Reshaping a nanobody against a BrnT family toxin

The surface that this nanobody covers on its target, a bacterial BrnT family toxin, comprises a strand near the N-terminus, a neighbouring helix and nearby loops. All structures and binding changes here come from computational prediction, not from laboratory measurement.

Target: MDMDFEWDDAKAASNLRKHGVTFEDAAHVFLDGGRVDMVDDRENYGEVRWLTLGWAGPVLLVVAYTLRGADADIIRIISARKANASERAYYRENEA

Starting nanobody: QVQLVESGGGLVQAGGSLRLSCAASGFTFSIHMEGWYRQAPGKQRELVAAINNNGRKYYADFVEGRFTISRGNAKNTVYLQMNSLSVEDTAVYYCATLTRKGSGYLRIYWGQGTQVTVSS

Structure prediction before any mutation:
Amino acid sequence: MDMDFEWDDAKAASNLRKHGVTFEDAAHVFLDGGRVDMVDDRENYGEVRWLTLGWAGPVLLVVAYTLRGADADIIRIISARKANASERAYYRENEA
Amino acid sequence: QVQLVESGGGLVQAGGSLRLSCAASGFTFSIHMEGWYRQAPGKQRELVAAINNNGRKYYADFVEGRFTISRGNAKNTVYLQMNSLSVEDTAVYYCATLTRKGSGYLRIYWGQGTQVTVSS
Repeated sequence: MDMDFEWDDAKAASNLRKHGVTFEDAAHVFLDGGRVDMVDDRENYGEVRWLTLGWAGPVLLVVAYTLRGADADIIRIISARKANASERAYYRENEA
Repeated sequence: QVQLVESGGGLVQAGGSLRLSCAASGFTFSIHMEGWYRQAPGKQRELVAAINNNGRKYYADFVEGRFTISRGNAKNTVYLQMNSLSVEDTAVYYCATLTRKGSGYLRIYWGQGTQVTVSS
């Protein structure tokens, strides 16, 4: 299934400085058939955010995103960082 | 429009070799990543190998040095040389691209897949 991605370029630059991850690389996560998507449970005030945990090449990432477009068919990337040890364990528990 | 066409799949004996090709056409903007993924029956699609626009290559651990990803003379062709094949390599192999469509905008394209069957 083809997918569209968008982001704010200033946010992408900030994320690269802070976390060492480009949003181009973060988009790789959405190619991982085993990725785990979840609602961002910090989200309480008029915004629906998602987290995905998945492989971007050899690196497991956590990517925060929202859905855009009339059919919710555009992924807007908000942030991306490397997964920590407990997140890696969680991914392994959810592998089929 | 944009098309990815895989070829080179088929039936091969264990220990044998195959070369998969992916030809991309219809792109009006740069490709960030090209890759090969595979899916065996009852399993999730998994990375086999990828190559980024800077030429850096990535391989899944199960490849164990047996496969090589490369670009052809044209940037829009990518190959997967598969050596020392075993029955566990039996799967549908998919080509995929991450393509920059504009500032802050990417699209993933998938091919339709090519079957690789390894017999013992």

Numbering runs sequentially along each chain rather than by an antibody scheme. Each step mutates the parent, the best nanobody so far, and only an improvement replaces it.

1. Q: Is Y105→R, in CDR3, likely to gain or lose affinity for the target? A: It gains greatly in predicted affinity and becomes the parent. The starting design has no reliable placement, whereas this one docks, with R105 just brushing target F5 and E6. So light a contact explains little, though a positive charge plausibly suits this acidic strand.

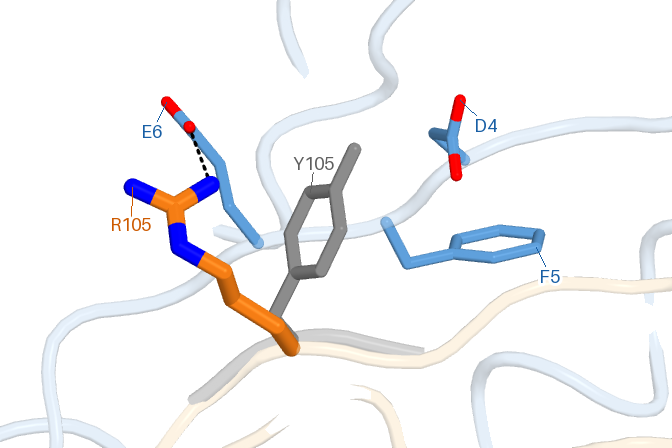
Y105→R is shown with the old side chain gray, the new one orange, and target D4, F5 and E6 blue. Dashes in these pictures mark polar contacts in a single prediction; the description keeps to bonds found in a majority of the models.

2. Q: G104→A with Y109→Q, both in CDR3, would impair recognition. True? A: True, predicted recognition is impaired, and the parent stays. Position 104 keeps its backbone hydrogen bond with target W7 and now rests against that residue, but loses its bond to target D9. Q109 and R105 lie closer against target D2 and E6, respectively. The lost bond may outweigh the added packing.

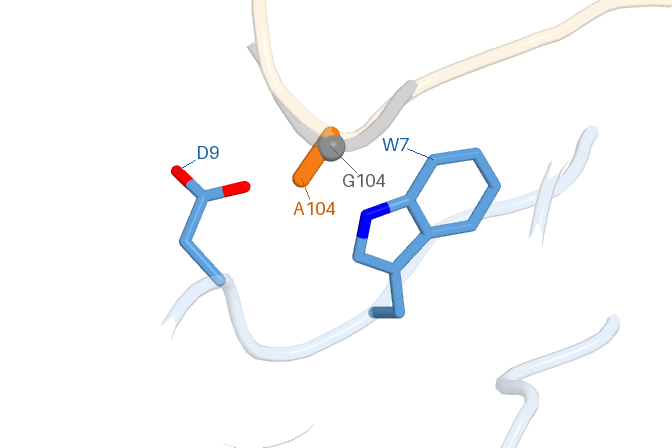
G104→A appears beside target W7 and D9.

3. Q: Does M33→D in CDR1, with Y58→F in CDR2, damage binding? A: It doesn't; modelled binding is about level, and neither mutation is kept. D33 adds a hydrogen bond to target H28 but puts negative charge near target D25, effects that may cancel. F58 meets target P58 as the tyrosine does, while binder L98 loses its contact with target A27.

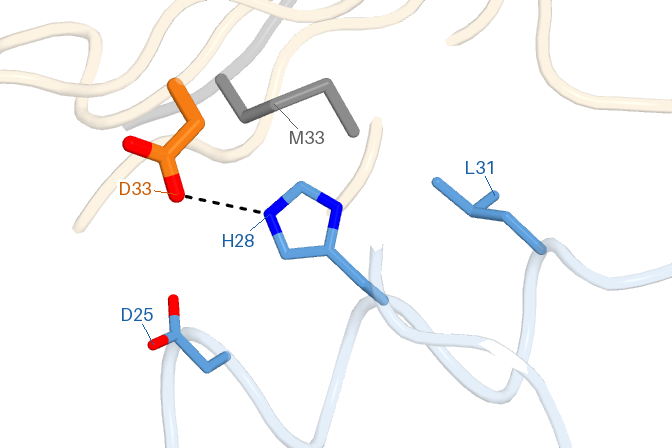
M33→D is drawn with target D25, H28 and L31.

4. Q: Is affinity likely to rise or fall with L98→R and G104→R in CDR3? A: It is predicted to fall steeply. In the parent, L98 nestles against target A27, H28 and L31, and the G104 backbone bonds to target W7 and D9. The variant cannot be placed reliably, perhaps because long, charged side chains crowd one or both sites.

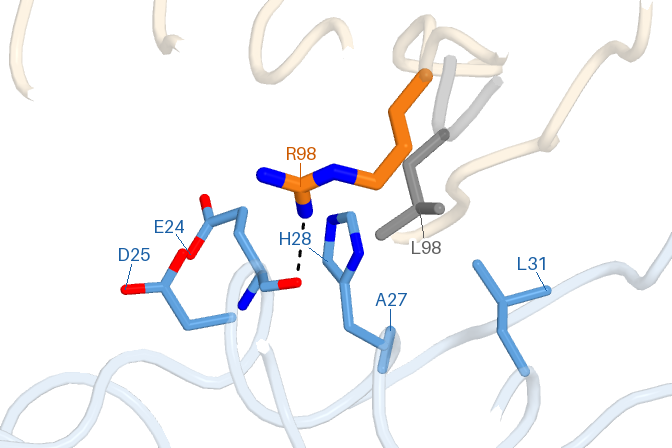
L98→R appears among target E24, D25, A27, H28 and L31.

5. Q: The CDR3 mutations L98→A, S103→H, L106→I and R107→Y would impair recognition. True? A: True, and the predicted loss is severe. The parent's L106 pairs backbones with target F5 and touches target W7 and E24, its R107 forms salt bridges with target D2 and D4, and its S103 bonds to target D9. Changing these along with L98 leaves no convincing complex and no identifiable culprit.

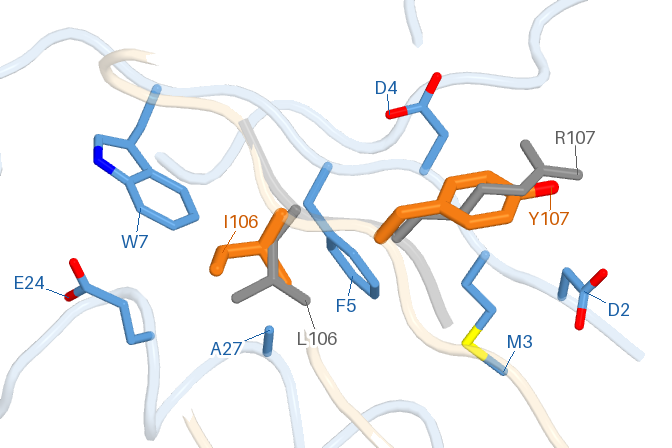
L106→I and R107→Y lie alongside target D2, D4, F5, W7 and E24.

6. Q: Do R100→I, G104→A, R107→H and Y109→D, all in CDR3, damage binding? A: They do; computed binding suffers badly, and the docking becomes uncertain. The mutations remove the arginines that pair with target E24 (R100) and target D2 and D4 (R107), and add an acid near target D2. A poorer charge match is a reasonable guess.

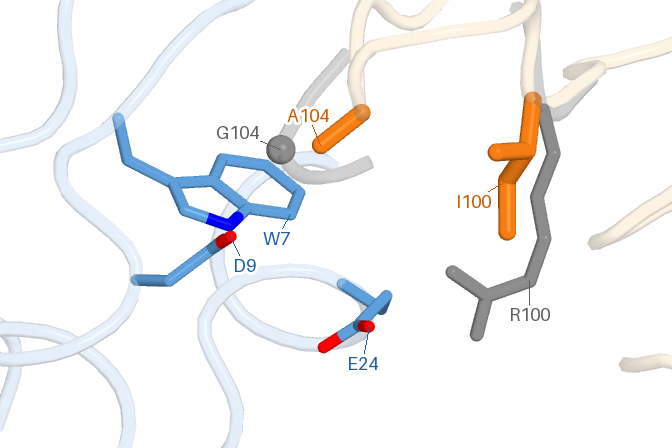
G104→A and R100→I are shown with target W7, D9 and E24.

7. Q: Is N52→S in CDR2, with R100→L, I108→T and Y109→P in CDR3, likely to gain or lose affinity? A: A large loss is expected, with no settled binding position. The parent's N52 and Y109 only graze the target, but R100 pairs with target E24 and I108 shares a backbone bond with target M3. Proline next to that bond might distort the strand, compounding the lost charge.

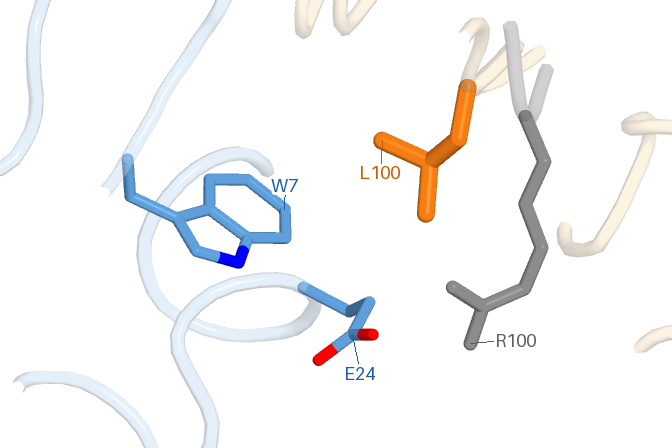
R100→L is overlaid on the parent's pose near target W7 and E24.

8. Q: R100→K with I108→A would impair recognition. True? A: Not true; predicted recognition improves, and both mutations carry forward. K100 only skims target E24, in place of the arginine's salt bridge. A108 gives up packing against target M3, F5 and L31 but retains the backbone bond with M3. These thinner contacts don't explain the gain, though they suggest that bulk at 108 is dispensable.

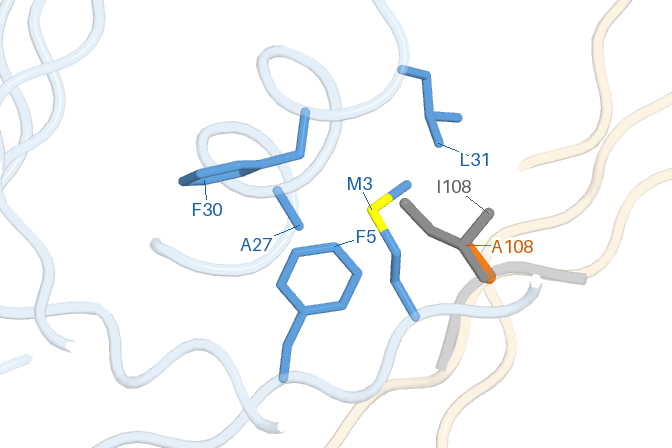
I108→A is drawn with target M3, F5, A27, F30 and L31.

9. Q: Do H32→Y and M33→S, in CDR1, damage binding? A: They don't; modelled binding improves, giving a new parent. Where H32 leans on target E24 alone, Y32 also reaches target H28 and hydrogen-bonds to target D25. S33 trades methionine's packing against target H28 for a hydrogen bond. Hydroxyl groups seem to suit this polar face of the helix, although the two mutations cannot be credited separately.

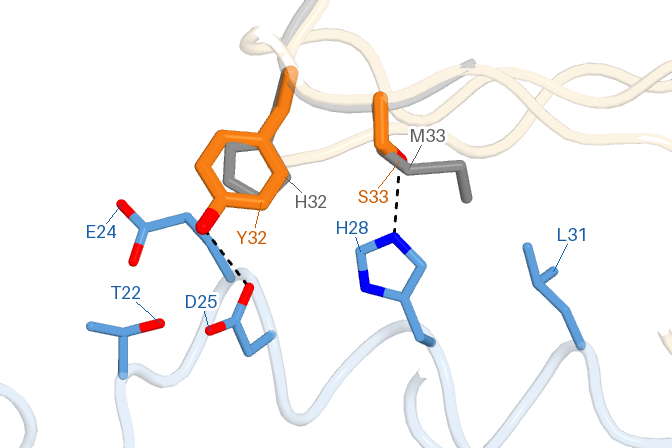
H32→Y and M33→S appear with target E24, D25 and H28.

10. Q: Is affinity likely to rise or fall with L98→D, G104→L, R107→K and Y109→T? A: Predicted affinity drops sharply, and no trustworthy complex emerges. Aspartate brings charge to where leucine meets target A27, H28 and L31, on an already acidic helix, while L104 adds bulk by target W7 and D9. Either could hurt, even though K107 preserves the positive charge facing target D2 and D4.

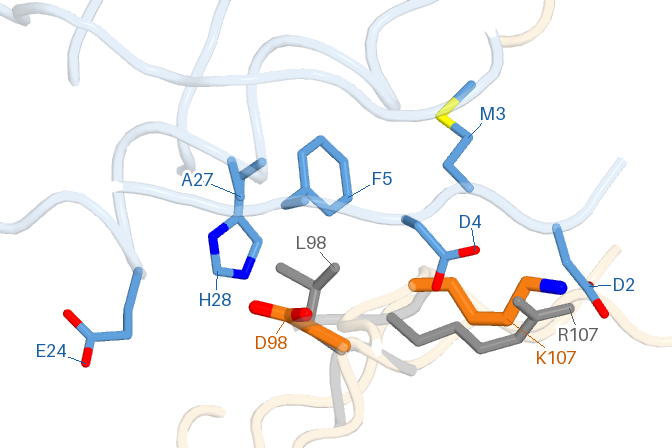
L98→D and R107→K are overlaid on the parent's pose with target D2, D4, E24, A27 and H28.

11. Q: Y32→K with R107→A would impair recognition. True? A: True, recognition is expected to weaken. K32 merely grazes target E24, giving up the tyrosine's contacts with target D25 and H28. A107 cannot form the salt bridges to target D2 and D4. New packing of binder A108 against target M3 apparently falls short of compensating.

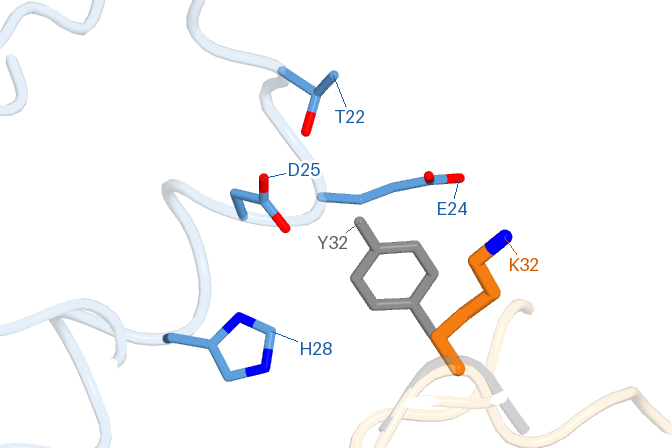
Y32→K is shown beside target T22, E24, D25 and H28.

12. Q: Do S103→K and Y109→R damage binding? A: They do; predicted binding suffers greatly. K103 replaces serine's hydrogen bond to target D9 with a salt bridge, and R109, like the tyrosine, hardly reaches target D2. Elsewhere, binder S33 settles against target H28 and binder L98 slips off target L31. The contacts don't account for so large a drop, but they warn that adding positive charge near acids is no guarantee.

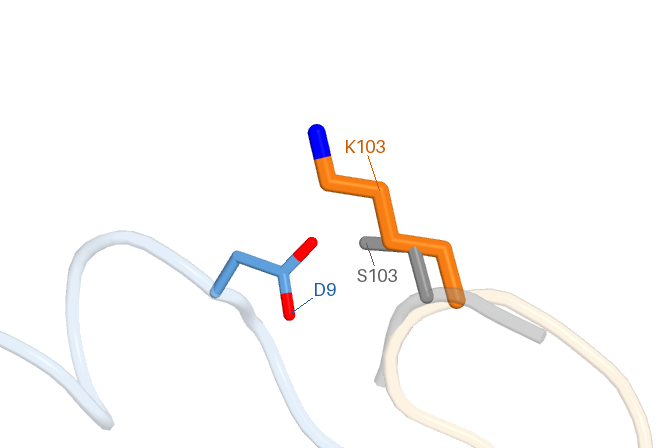
S103→K appears next to target D9.

13. Q: Is a variant with F29→S, Y58→F, L98→S and K101→V, spanning all three CDRs, likely to gain or lose affinity? A: It gains in computed affinity and becomes the parent. S98 gives up target A27 and L31 but hydrogen-bonds to target H28, while binder S33 switches from bonding with H28 to resting against it. K100 forms a salt bridge with target E24. F58 keeps target P58 but leaves G57, and binder W110 loses its bonds to target M1 and D2. Positions 29 and 101 make no lasting contact before or after. The new polar contacts on the helix may drive the gain, but no mutation is tested alone.

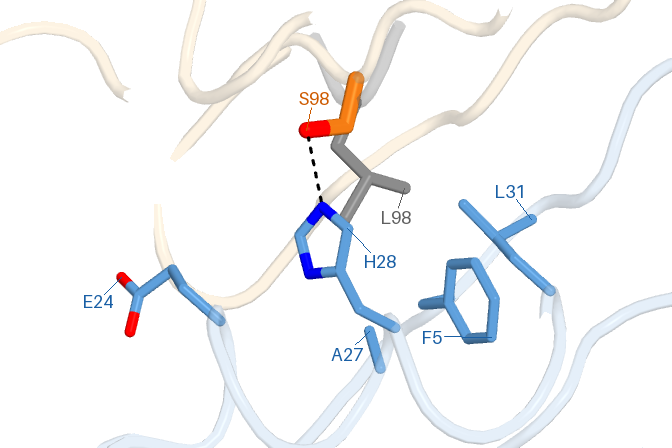
L98→S is drawn among target F5, E24, A27, H28 and L31.

14. Q: S33→H, S103→R, G104→Y and R107→Q would impair recognition. True? A: True, predicted recognition is far poorer, with no dependable docking. Three small binder residues close to target H28, D9 and W7 become bulky, and the charge beside target D4 disappears. Crowding is a plausible cause.

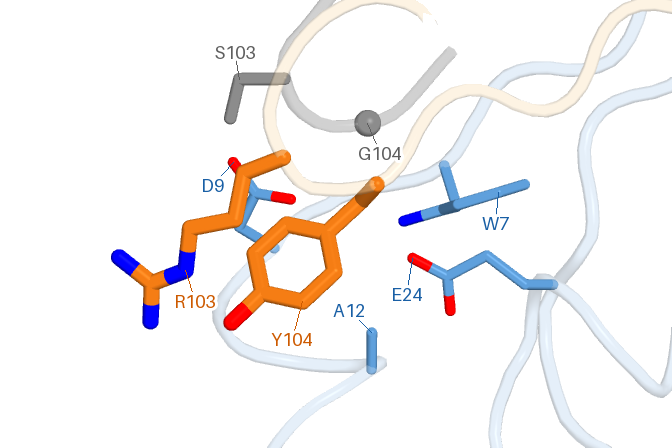
G104→Y and S103→R are overlaid on the parent's pose near target W7, D9, A12 and E24.

15. Q: Do Y32→D, S33→P, L106→Y and R107→W damage binding? A: They do; modelled binding suffers heavily, and the nanobody finds no clear position. D32 may be repelled by target E24 and D25, and proline may reshape CDR1 beside target H28. The larger rings may also fit poorly where L106 meets target F5 and W7 and where R107 meets target D4.

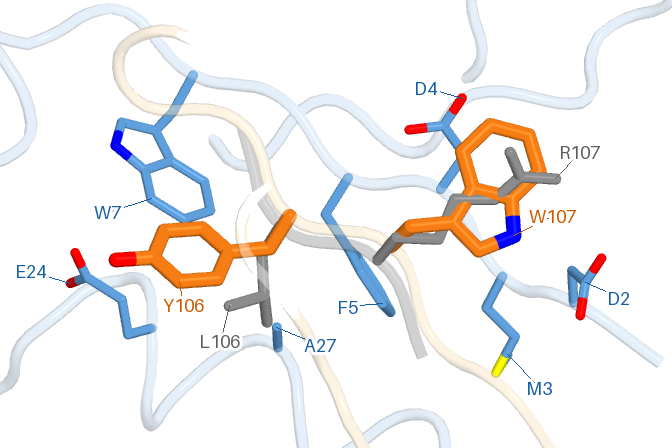
L106→Y and R107→W are overlaid on the parent's pose with target D4, F5, W7 and E24.

16. Q: Is affinity likely to rise or fall with S103→Y and G104→I? A: It is predicted to fall, so the parent stays. Y103 gains a backbone bond to target W7, and I104 keeps its own while pressing against target W7 and D9. Both hydrogen bonds to D9 vanish, however, which suggests again that packing is a poor substitute here.

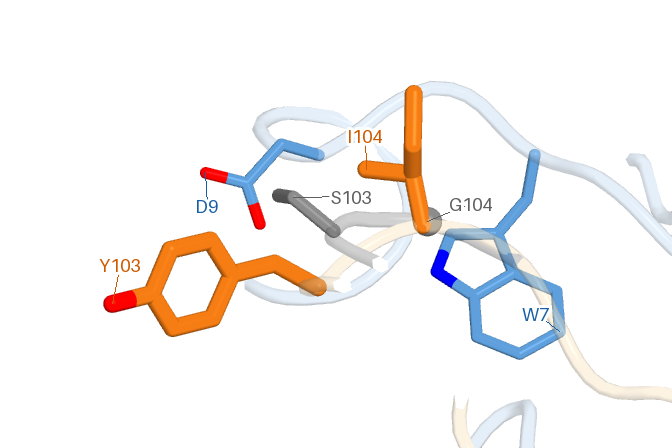
G104→I and S103→Y appear beside target W7 and D9.

The best design overall comes from step 13 and is predicted to bind far better than the start. It carries F29→S, H32→Y, M33→S, Y58→F, L98→S, R100→K, K101→V, Y105→R and I108→A.

Final nanobody: QVQLVESGGGLVQAGGSLRLSCAASGFTSSIYSEGWYRQAPGKQRELVAAINNNGRKFYADFVEGRFTISRGNAKNTVYLQMNSLSVEDTAVYYCATSTKVGSGRLRAYWGQGTQVTVSS

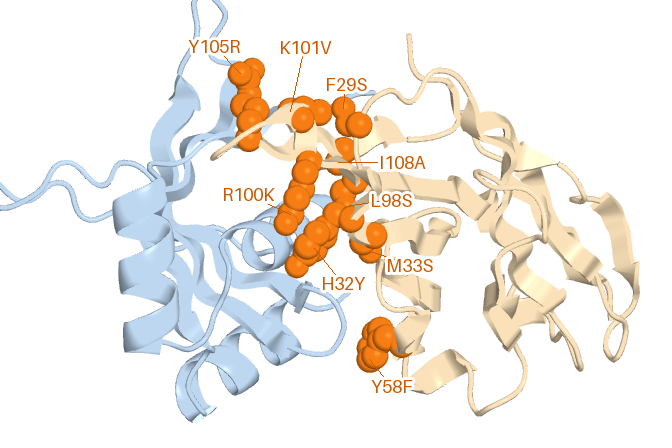
The whole final complex shows the target in pale blue and the binder in pale orange, with side chains that differ from the start as orange spheres.

What does this target want from a binder? The predictions favor a CDR3 that runs along the target's strand, pairing the backbones of binder G104, L106 and A108 with target W7, F5 and M3. Leucine at 106 supplies hydrophobic packing, while alanine suffices at 108. Positive side chains are favored at particular sites: R105, the only mutation tested alone, ends up in a salt bridge with target D4, R107 lies against that same acid, and K100 pairs with target E24.

On the target's helix, the predictions favor an aromatic hydroxyl at binder position 32 and small polar residues at 33 and 98, around target D25 and H28. The binder's framework residues Y37 and W110 cover target L31.

They disfavor enlarging binder S103 or G104 beside target D9, replacing L106 or R107, and putting a charge at 32 or 98, though each of these warnings rests on variants with several mutations.